# Antibody Fv variants against a phasin

The target is a phasin protein from Acetobacteraceae.

Target sequence: MTHDFTPVPAGELVERLPASLQAAALNLHSQFRTFFLTVKDYRAAGQHGIARANARQADARMRDLETMVMTTFRADGPEIEALNWARRNEGKVRS

Starting Fv, numbered sequentially along each chain: VH: EVQLVQSGAEVKKPGESLKISCKGSGYTFTDYYIGWVRQMPGKGLEWMGIIRPQPGVTVYSPSFQGQVTISADKSITTAYLQWSSLKASDTAMYYCARGGDYGDDENTLLWGQGTLVTVSS VL: DIVMTQTPLSSPVTLGQPASISCRSSQSLESYEGLERLSWLQQRPGQPPRLLIYEADERYSGVPDRFSGSGAGTDFTLKISRVEAEDVGVYYCMQDLGWLNTFGGGTKVEIK

Structure prediction before any mutation:
């Protein structure tokens, strides 16, 4: 099984979630993007402590989204295999 | 004060079952993961697995998948580690540890005092 | 699993001299947000582990400034600028980037 994954694999996997979970997943992804863009702004302004605090918030949202994927799909299913592949082969490449 | 308090030392025979506990207090239990760590006599630390009490997700190290069960009871803020059939090779110190995924600026790992499990005939 | 390799296995050090411990990971520990998901723990004899350094270079509250962490990606270092008697113990690096945390094999710091 092969997927074209990036370092944000949970974002690509949102589309594969059951419809009943997609709204929650989109909300987590939206929160992630908000914190992620905020980090960029604070780094550009030289406010590295605040940037680091916001990076922790963004990381937590991505972790929650990945946890939802892990609880939703079969352990031997293609979605979990794709996620595991991305983690083994992932650099800092983003989609 | 944030604390993790583990159940007391155990002396067991091979084939017996066992469930040890880790009670968290002084923090919001559902905001943090709890992990179990094995330290065999004279050896290093090994993560066995992690549970996020909300939503109840457990991830096991491959070496421990199918060998132990990790669970949590949110109502009493307690995590558990259990064996259905102990082996002599399960003799070790077992620690619980709390870590944060929810954006704590320290993201710290807090440790319980340890539970010594001795399995011998 | 992310494999963590520590060197040296043992570091006998004269009191007051520096110690340096290396940790190498099988893959980059940089999170998507650019945080290094690498911690250093100390385990004194007969005690549970305790946190020294998190995010590769952030000293945990109450840890003396003779402890410092550095590194990025796959290569990390813990330094003790002047080893004291109370620093005897085993030091572990640990990653929390992956699904499950993993430890390095440990480095024993001892006097003499």
């Amino acid at each position: 099984m092969t997927h074209d994954f990036t370092p944000v694999p949970a974002g690509e996997l949102v589309e594969r979630l059951p419809a009943s979970l997609q709204a929650a997943a989109l909300n987590l992804h939206s929160q992630f993007r908000t914190f992620f863009l905020t980090v960029k702004d604070y780094r550009a302004a030289g406010q590295h402590g605040i940037a680091r605090a916001n990076a922790r918030q963004a990381d937590a949202r991505m972790r929650d989204l990945e946890t939802m994927v892990m609880t939703t799909f079969r352990a031997d299913g293609p979605e979990i295999e794709a996620l595991n592949w991305a983690r083994r082969n992932e650099g800092k490449v983003r989609s | 004060e944030v604390q993790l308090v583990q159940s007391g030392a155990e002396v067991k025979k091979p084939g017996e079952s066992l469930k040890i506990s880790c009670k968290g207090s002084g923090y919001t239990f559902t905001d943090y993961y709890i992990g179990w760590v094995r330290q065999m006599p004279g050896k290093g630390l090994e993560w066995m697995g992690i549970i996020r009490p909300q939503p109840g997700v457990t991830v096991y190290s491959p070496s421990f998948q199918g060998q132990v069960t990790i669970s949590a009871d949110k109502s009493i803020t307690t995590a558990y580690l259990q064996w259905s059939s102990l082996k002599a090779s399960d003799t070790a110190m077992y620690y619980c540890a709390r870590g944060g995924d929810y954006g704590d600026d320290e993201n710290t790992l807090l440790w319980g005092q340890g539970t010594l499990v001795t399995v011998s005939s | 699993d992310i494999v963590m390799t520590q060197t040296p296995l043992s570091s006998p050090v004269t009191l007051g001299q520096p110690a340096s411990i290396s940790c190498r990971s099988s893959q980059s520990l940089e999170s998507y947000e650019g945080l290094e998901r690498l911690s250093w723990l100390q385990q004194r004899p007969g005690q549970p582990p305790r946190l020294l350094i998190y995010e590769a270079d952030e000293r945990y509250s109450g840890v003396p400034d003779r402890f410092s962490g550095s590194g990025a990606g796959t290569d990390f270092t813990l330094k003790i600028s002047r080893v004291e008697a109370e620093d005897v113990g085993v030091y572990y690096c640990m990653q929390d980037l992956g699904w499950l945390n993993t430890f390095g094999g440990g480095t024993k710091v001892e006097i003499k």

Every structure and outcome here is computed rather than measured, with each effect judged by comparing predicted interfaces.

## Interface edges and heavy CDR2

With heavy D104N and light Q27D, predicted binding holds about steady. Heavy D104 only grazes target R56, and the asparagine has no lasting contact. Light position 27 stays at the fringe of target R88, forming no salt bridge despite its new charge. The starting Fv remains the working design.

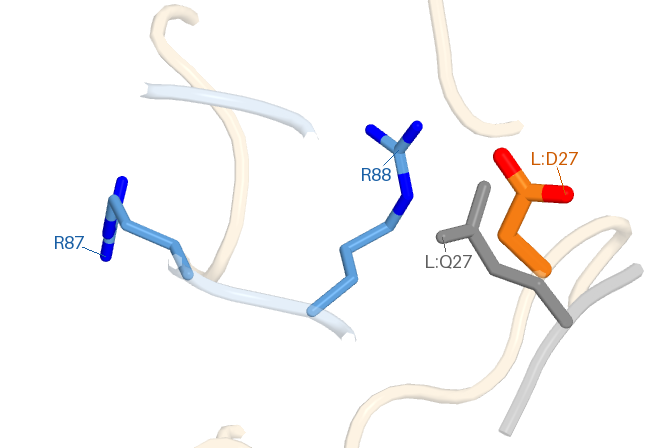
Light Q27D near target R87 and R88, with the old side chain gray, the new one orange and target residues blue. These views use one predicted model apiece and draw its polar contacts as dashes; only those that persist from model to model count as bonds in the text.

Predicted affinity following heavy P55G is roughly maintained. The proline rests against target T67, whereas the glycine just brushes target T71. Elsewhere, light W99 picks up target T67, and light R37 loses its salt bridge to target D59. The proline ring seems dispensable here, but the replacement is not carried forward.

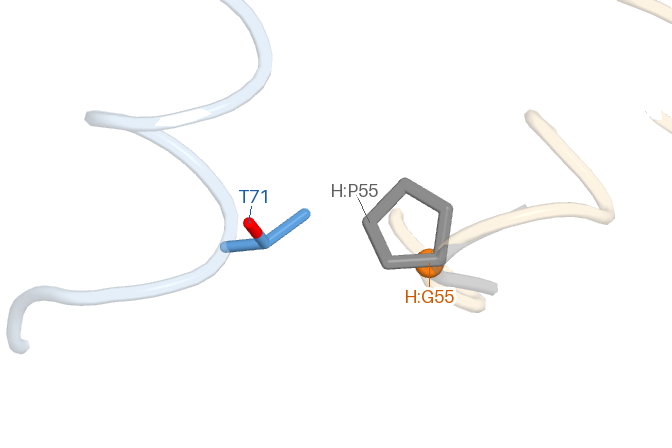
Heavy P55G near target T71, with the old binder laid onto the new pose.

## Light CDR1 and CDR2

Light Y32S vs. the working design: weaker in prediction. The tyrosine lies against target F32, while the serine variant cannot be placed reliably on the target. A likely reason is that serine is too small and polar to replace the contact between two aromatic side chains.

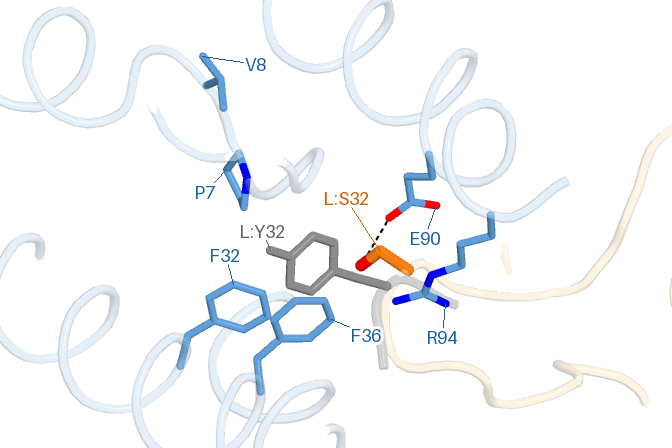
Light Y32S with target V8, F32 and F36.

The light D57E form is predicted to grip the target less tightly. The aspartate makes a salt bridge with target R52. Glutamate keeps the charge but adds a methylene, so reach may matter here, although the variant's pose is too uncertain to confirm it.

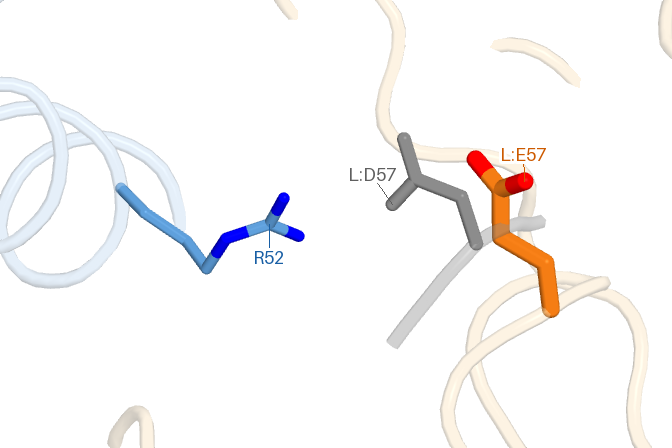
Light D57E beside target R52.

With light E30Y, modelled binding weakens. The glutamate has only a glancing contact with target K92, and the tyrosine variant finds no dependable pose. Loss of a loose attraction to the lysine is possible, but so faint a contact does not explain the result.

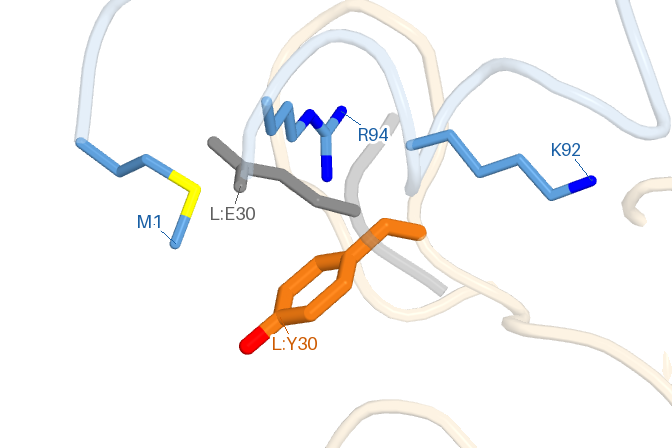
Light E30Y with target M1, K92 and R94.

Computed affinity following light R37P decreases. The arginine pairs with target D59 while sitting near the like charge of target R63; the proline variant's placement is unresolved. Since the heavy P55G variant loses that salt bridge without evident cost, proline's constraint on the backbone may be the larger problem.

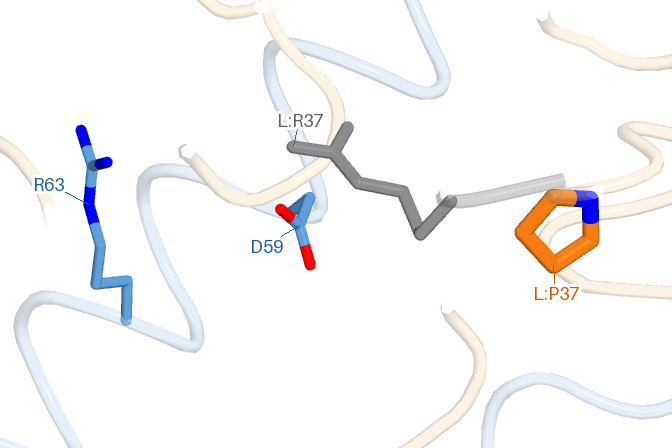
Light R37P with target D59 and R63.

## Heavy CDR2 and CDR3

Heavy V59Y with heavy G103S vs. the working design: about equivalent in prediction. Tyrosine meets target M70 as valine does, so the extra bulk finds no new partner. The glycine skims target R56, Q57 and A60, and the serine holds no consistent contact. Neither replacement is kept.

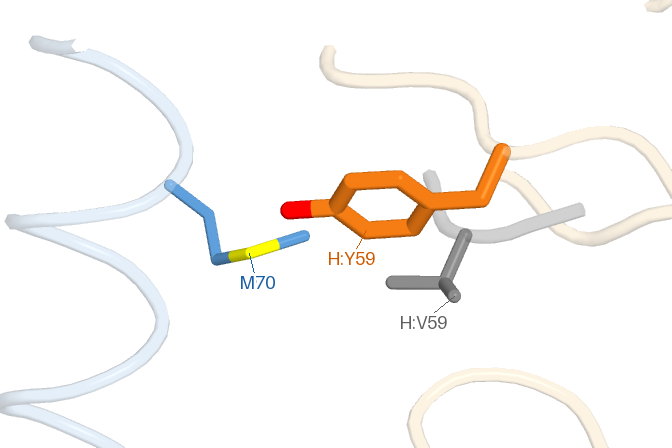
Heavy V59Y beside target M70.

## Light CDR1 and the heavy loops along the target helix

The light S31Y form is expected to hold the target less tightly. The serine sits at the edge of target D59 and hydrogen-bonds to it in some earlier variants. A tyrosine ring may crowd this spot, though there is no trustworthy pose to check.

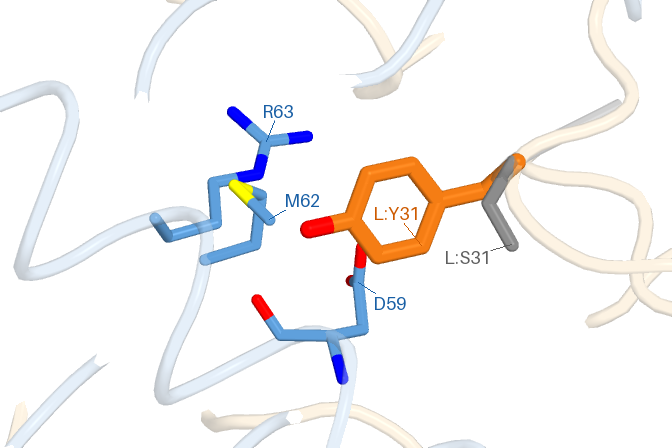
Light S31Y laid onto the earlier design's pose, with target D59, M62 and R63.

With light Y32N, predicted binding weakens. The ring that meets target F32 is again removed, and the binding mode is again uncertain. Asparagine and serine both offer hydrogen bonding, so their shared result suggests that tyrosine's broad aromatic surface is what counts.

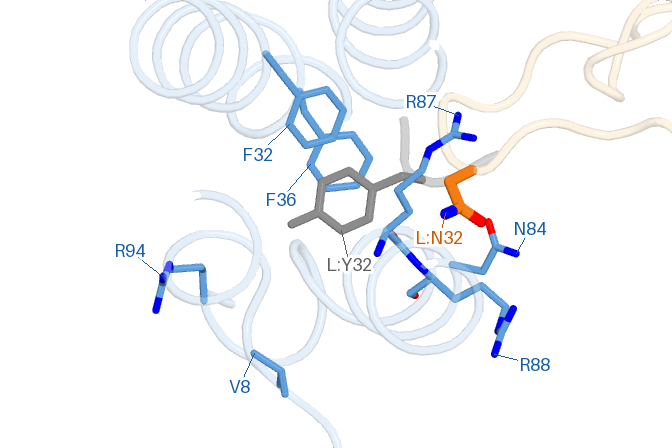
Light Y32N with target V8, F32, F36 and R87.

Predicted affinity following heavy V57I and light E33A increases greatly. Heavy V57 touches target T71, and the larger isoleucine spreads across target T67, M70 and T71. Light E33 lies against target A55, A58 and D59, putting two negative charges close together. Alanine removes that pairing, keeps the contact with target A55 and the backbone hydrogen bond to target R43, and adds one to target D59.

Broader nonpolar packing and relief of repulsion are both plausible causes, and no variant separates them. Light S31 also gains a hydrogen bond to target D59, while light R37 loses its salt bridge there. Both replacements enter the working design.

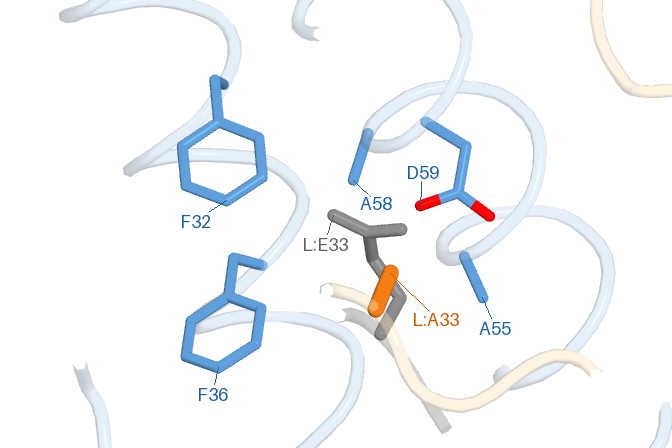
Light E33A with target A55, A58 and D59.

Light L35W vs. the updated working design: weaker in prediction. Leucine sits against target A55 and R56. Tryptophan reaches target R43, A51, R52 and A55 but leaves R56, and light E55 loses its backbone hydrogen bond to target R52. The indole touches more of the target, yet probably disturbs the neighboring polar contacts.

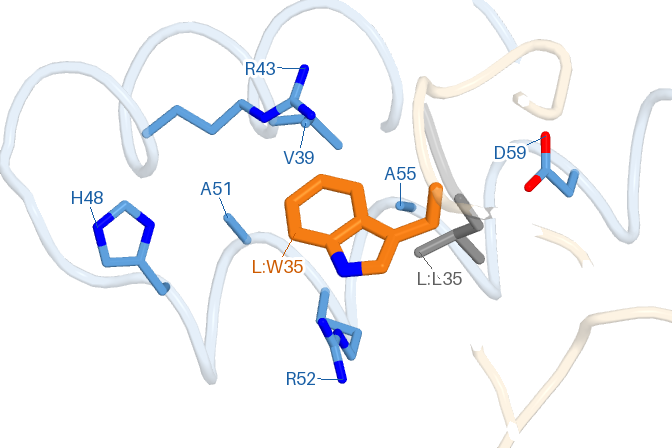
Light L35W with target R43, A51, R52 and A55.

The form carrying heavy Y102W and light S31H is predicted to grip less tightly. Heavy Y102 lies along target D59, A60 and R63 and hydrogen-bonds to R63; tryptophan bonds to target D59 instead and gives up A60. Light H31 preserves the serine's hydrogen bond to target D59. The pose shifts, bringing light E30 to target K92 and V93 while light A33 loses its backbone bond to target D59. Either larger side chain could be responsible.

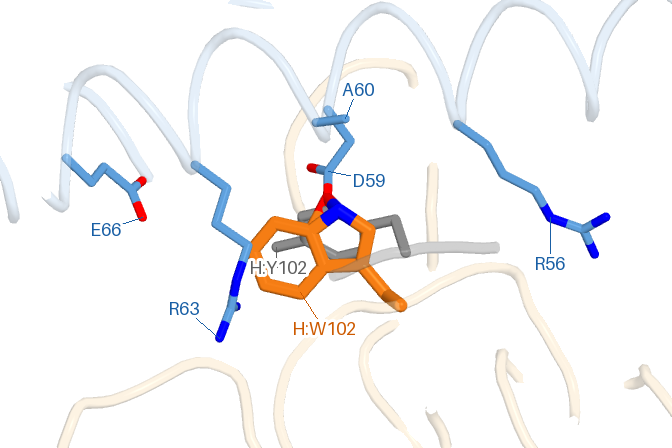
Heavy Y102W with target D59, A60 and R63.

With light A33Y, computed binding weakens sharply. Alanine fits against target A55, with backbone hydrogen bonds to target R43 and D59, whereas the tyrosine variant has no reliable placement. Taken with the glutamate of the starting Fv, this suggests that the close backbone approach accommodates a flexible chain, suits a small one, and leaves little room for a rigid ring.

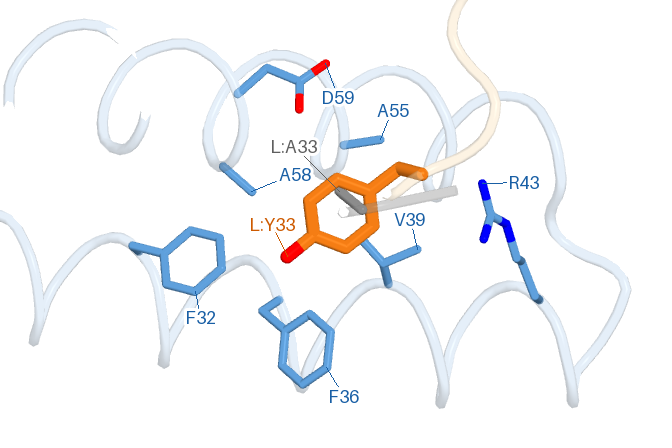
Light A33Y with target F36, R43, A55 and D59.

## The CDR3 loops around target R63

Modelled affinity following heavy G99F increases. Glycine has no persistent target contact, while phenylalanine settles against target R63, whose flat guanidinium group and aliphatic stem both suit an aromatic partner. Heavy Y33 also gains contact with target R63 and hydrogen bonds to target D64 and T67, and heavy R52 no longer sits near the like charge of target R63. These changes appear to outweigh heavy P55 leaving target T67 and T71. The replacement joins the working design.

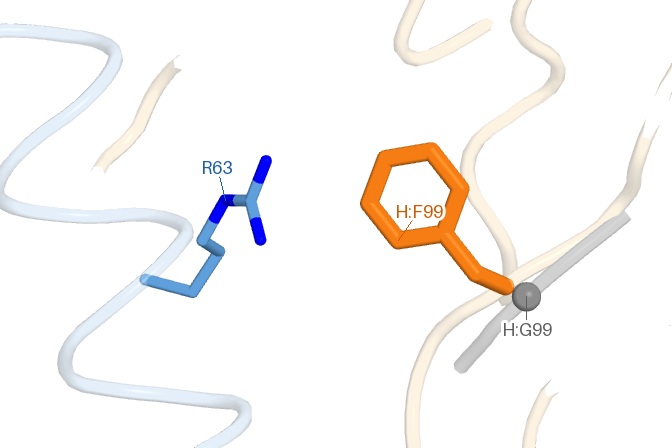
Heavy G99F beside target R63, with the old binder laid onto the new pose.

Light W99P vs. the working design: stronger in prediction. At this stage the tryptophan contacts target M70 and makes a backbone hydrogen bond to target R63. Proline keeps both and adds target E66 and T67, perhaps because its compact ring fits the helix surface and steadies the loop. Elsewhere, heavy P55 meets target L21 and heavy V59 meets target M70, while heavy I57 leaves target T71. The proline is carried forward.

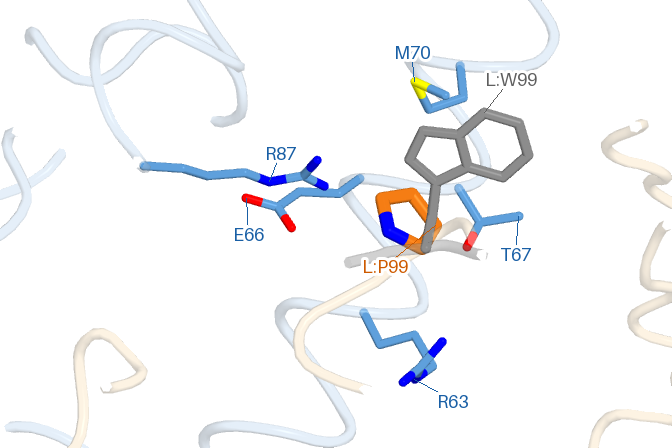
Light W99P with target R63, E66, T67 and M70.

The form with heavy Y102F and light P99E is expected to grip less tightly. Heavy Y102 now lies against target A60, R61 and D64 and hydrogen-bonds to D64; phenylalanine, lacking the hydroxyl, only grazes target A60 and R61. Light E99 gains a salt bridge to target R87 but gives up the proline's packing against target E66 and T67. The new charge pair apparently cannot cover the losses, whose separate costs are unknown.

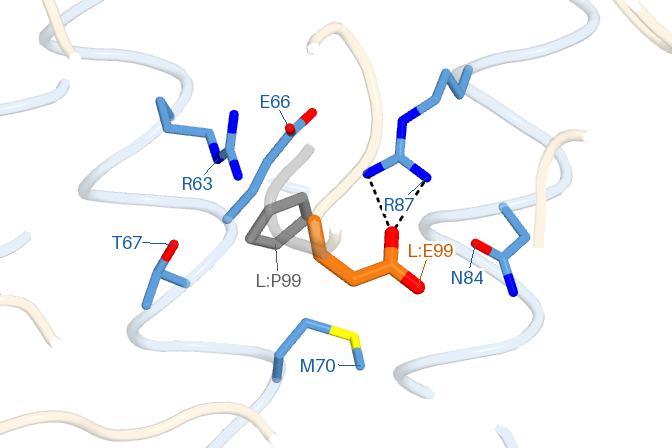
Light P99E with target E66, T67, M70 and R87.

## Light CDR1 near target R52

With light L35N, predicted binding weakens. Asparagine trades the leucine's contacts with target A55 and R56 for a hydrogen bond to the backbone of target R52. As tryptophan also does worse here, the site seems to prefer a medium-sized nonpolar side chain that stays against target R56.

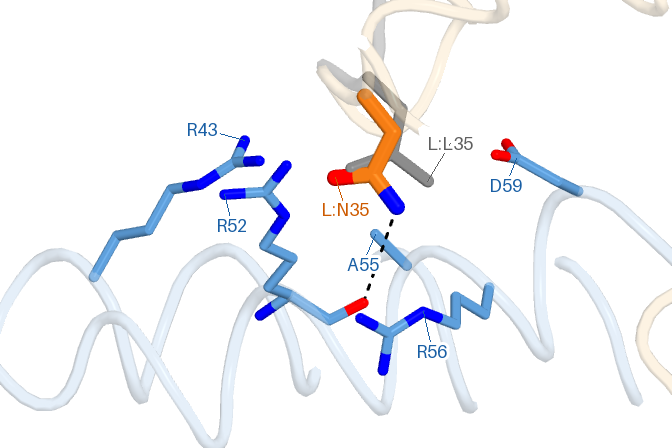
Light L35N with target R52, A55 and R56.

## The whole interface

The highest-ranked design carries heavy V57I, heavy G99F, light E33A and light W99P. It is predicted to bind far better than the starting Fv, and its interface is modelled with confidence.

Final sequence: VH: EVQLVQSGAEVKKPGESLKISCKGSGYTFTDYYIGWVRQMPGKGLEWMGIIRPQPGITVYSPSFQGQVTISADKSITTAYLQWSSLKASDTAMYYCARFGDYGDDENTLLWGQGTLVTVSS VL: DIVMTQTPLSSPVTLGQPASISCRSSQSLESYAGLERLSWLQQRPGQPPRLLIYEADERYSGVPDRFSGSGAGTDFTLKISRVEAEDVGVYYCMQDLGPLNTFGGGTKVEIK

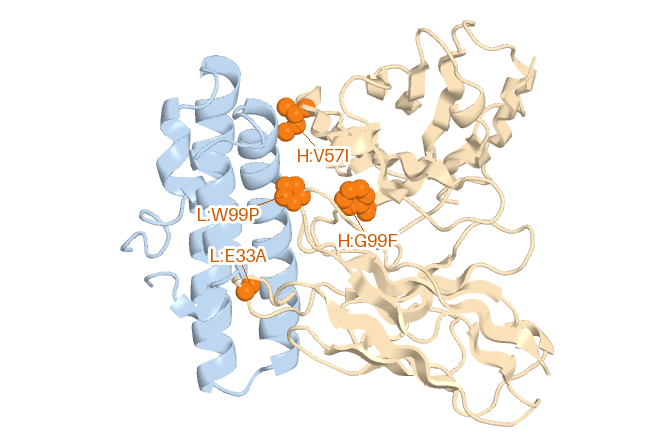
The final complex, with the target pale blue, the binder pale orange and side chains that differ from the start as orange spheres.

The predictions favor a binder that follows the target's helical surface from R52 to M70 and matches its changing chemistry. At target R52 and R56, they favor the acidic group of light E55, D57 and E58, with the shorter aspartate at 57 and leucine at light 35. Around target A55 and D59, they favor small residues at light 31 and 33, with light R37 retained and the ring of light Y32 against target V8, F32 and M62.

Around target R63 and D64, the preference is for aromatics: heavy F99 against the arginine, and heavy Y33 and Y102 hydrogen-bonding to the aspartate. Further along, compact nonpolar side chains at light P99 and heavy I57 cover target E66, T67, M68 and M70. The support for heavy I57 and Y102 is less direct, since those positions change only in paired replacements.

The predictions argue against bulky rings at light 31, 33 and 35, small polar residues at light 32 and 35, tyrosine at light 30, proline at light 37, and probably an acid facing target D59. They give little reason to trade well-fitted packing for an extra hydrogen bond or salt bridge.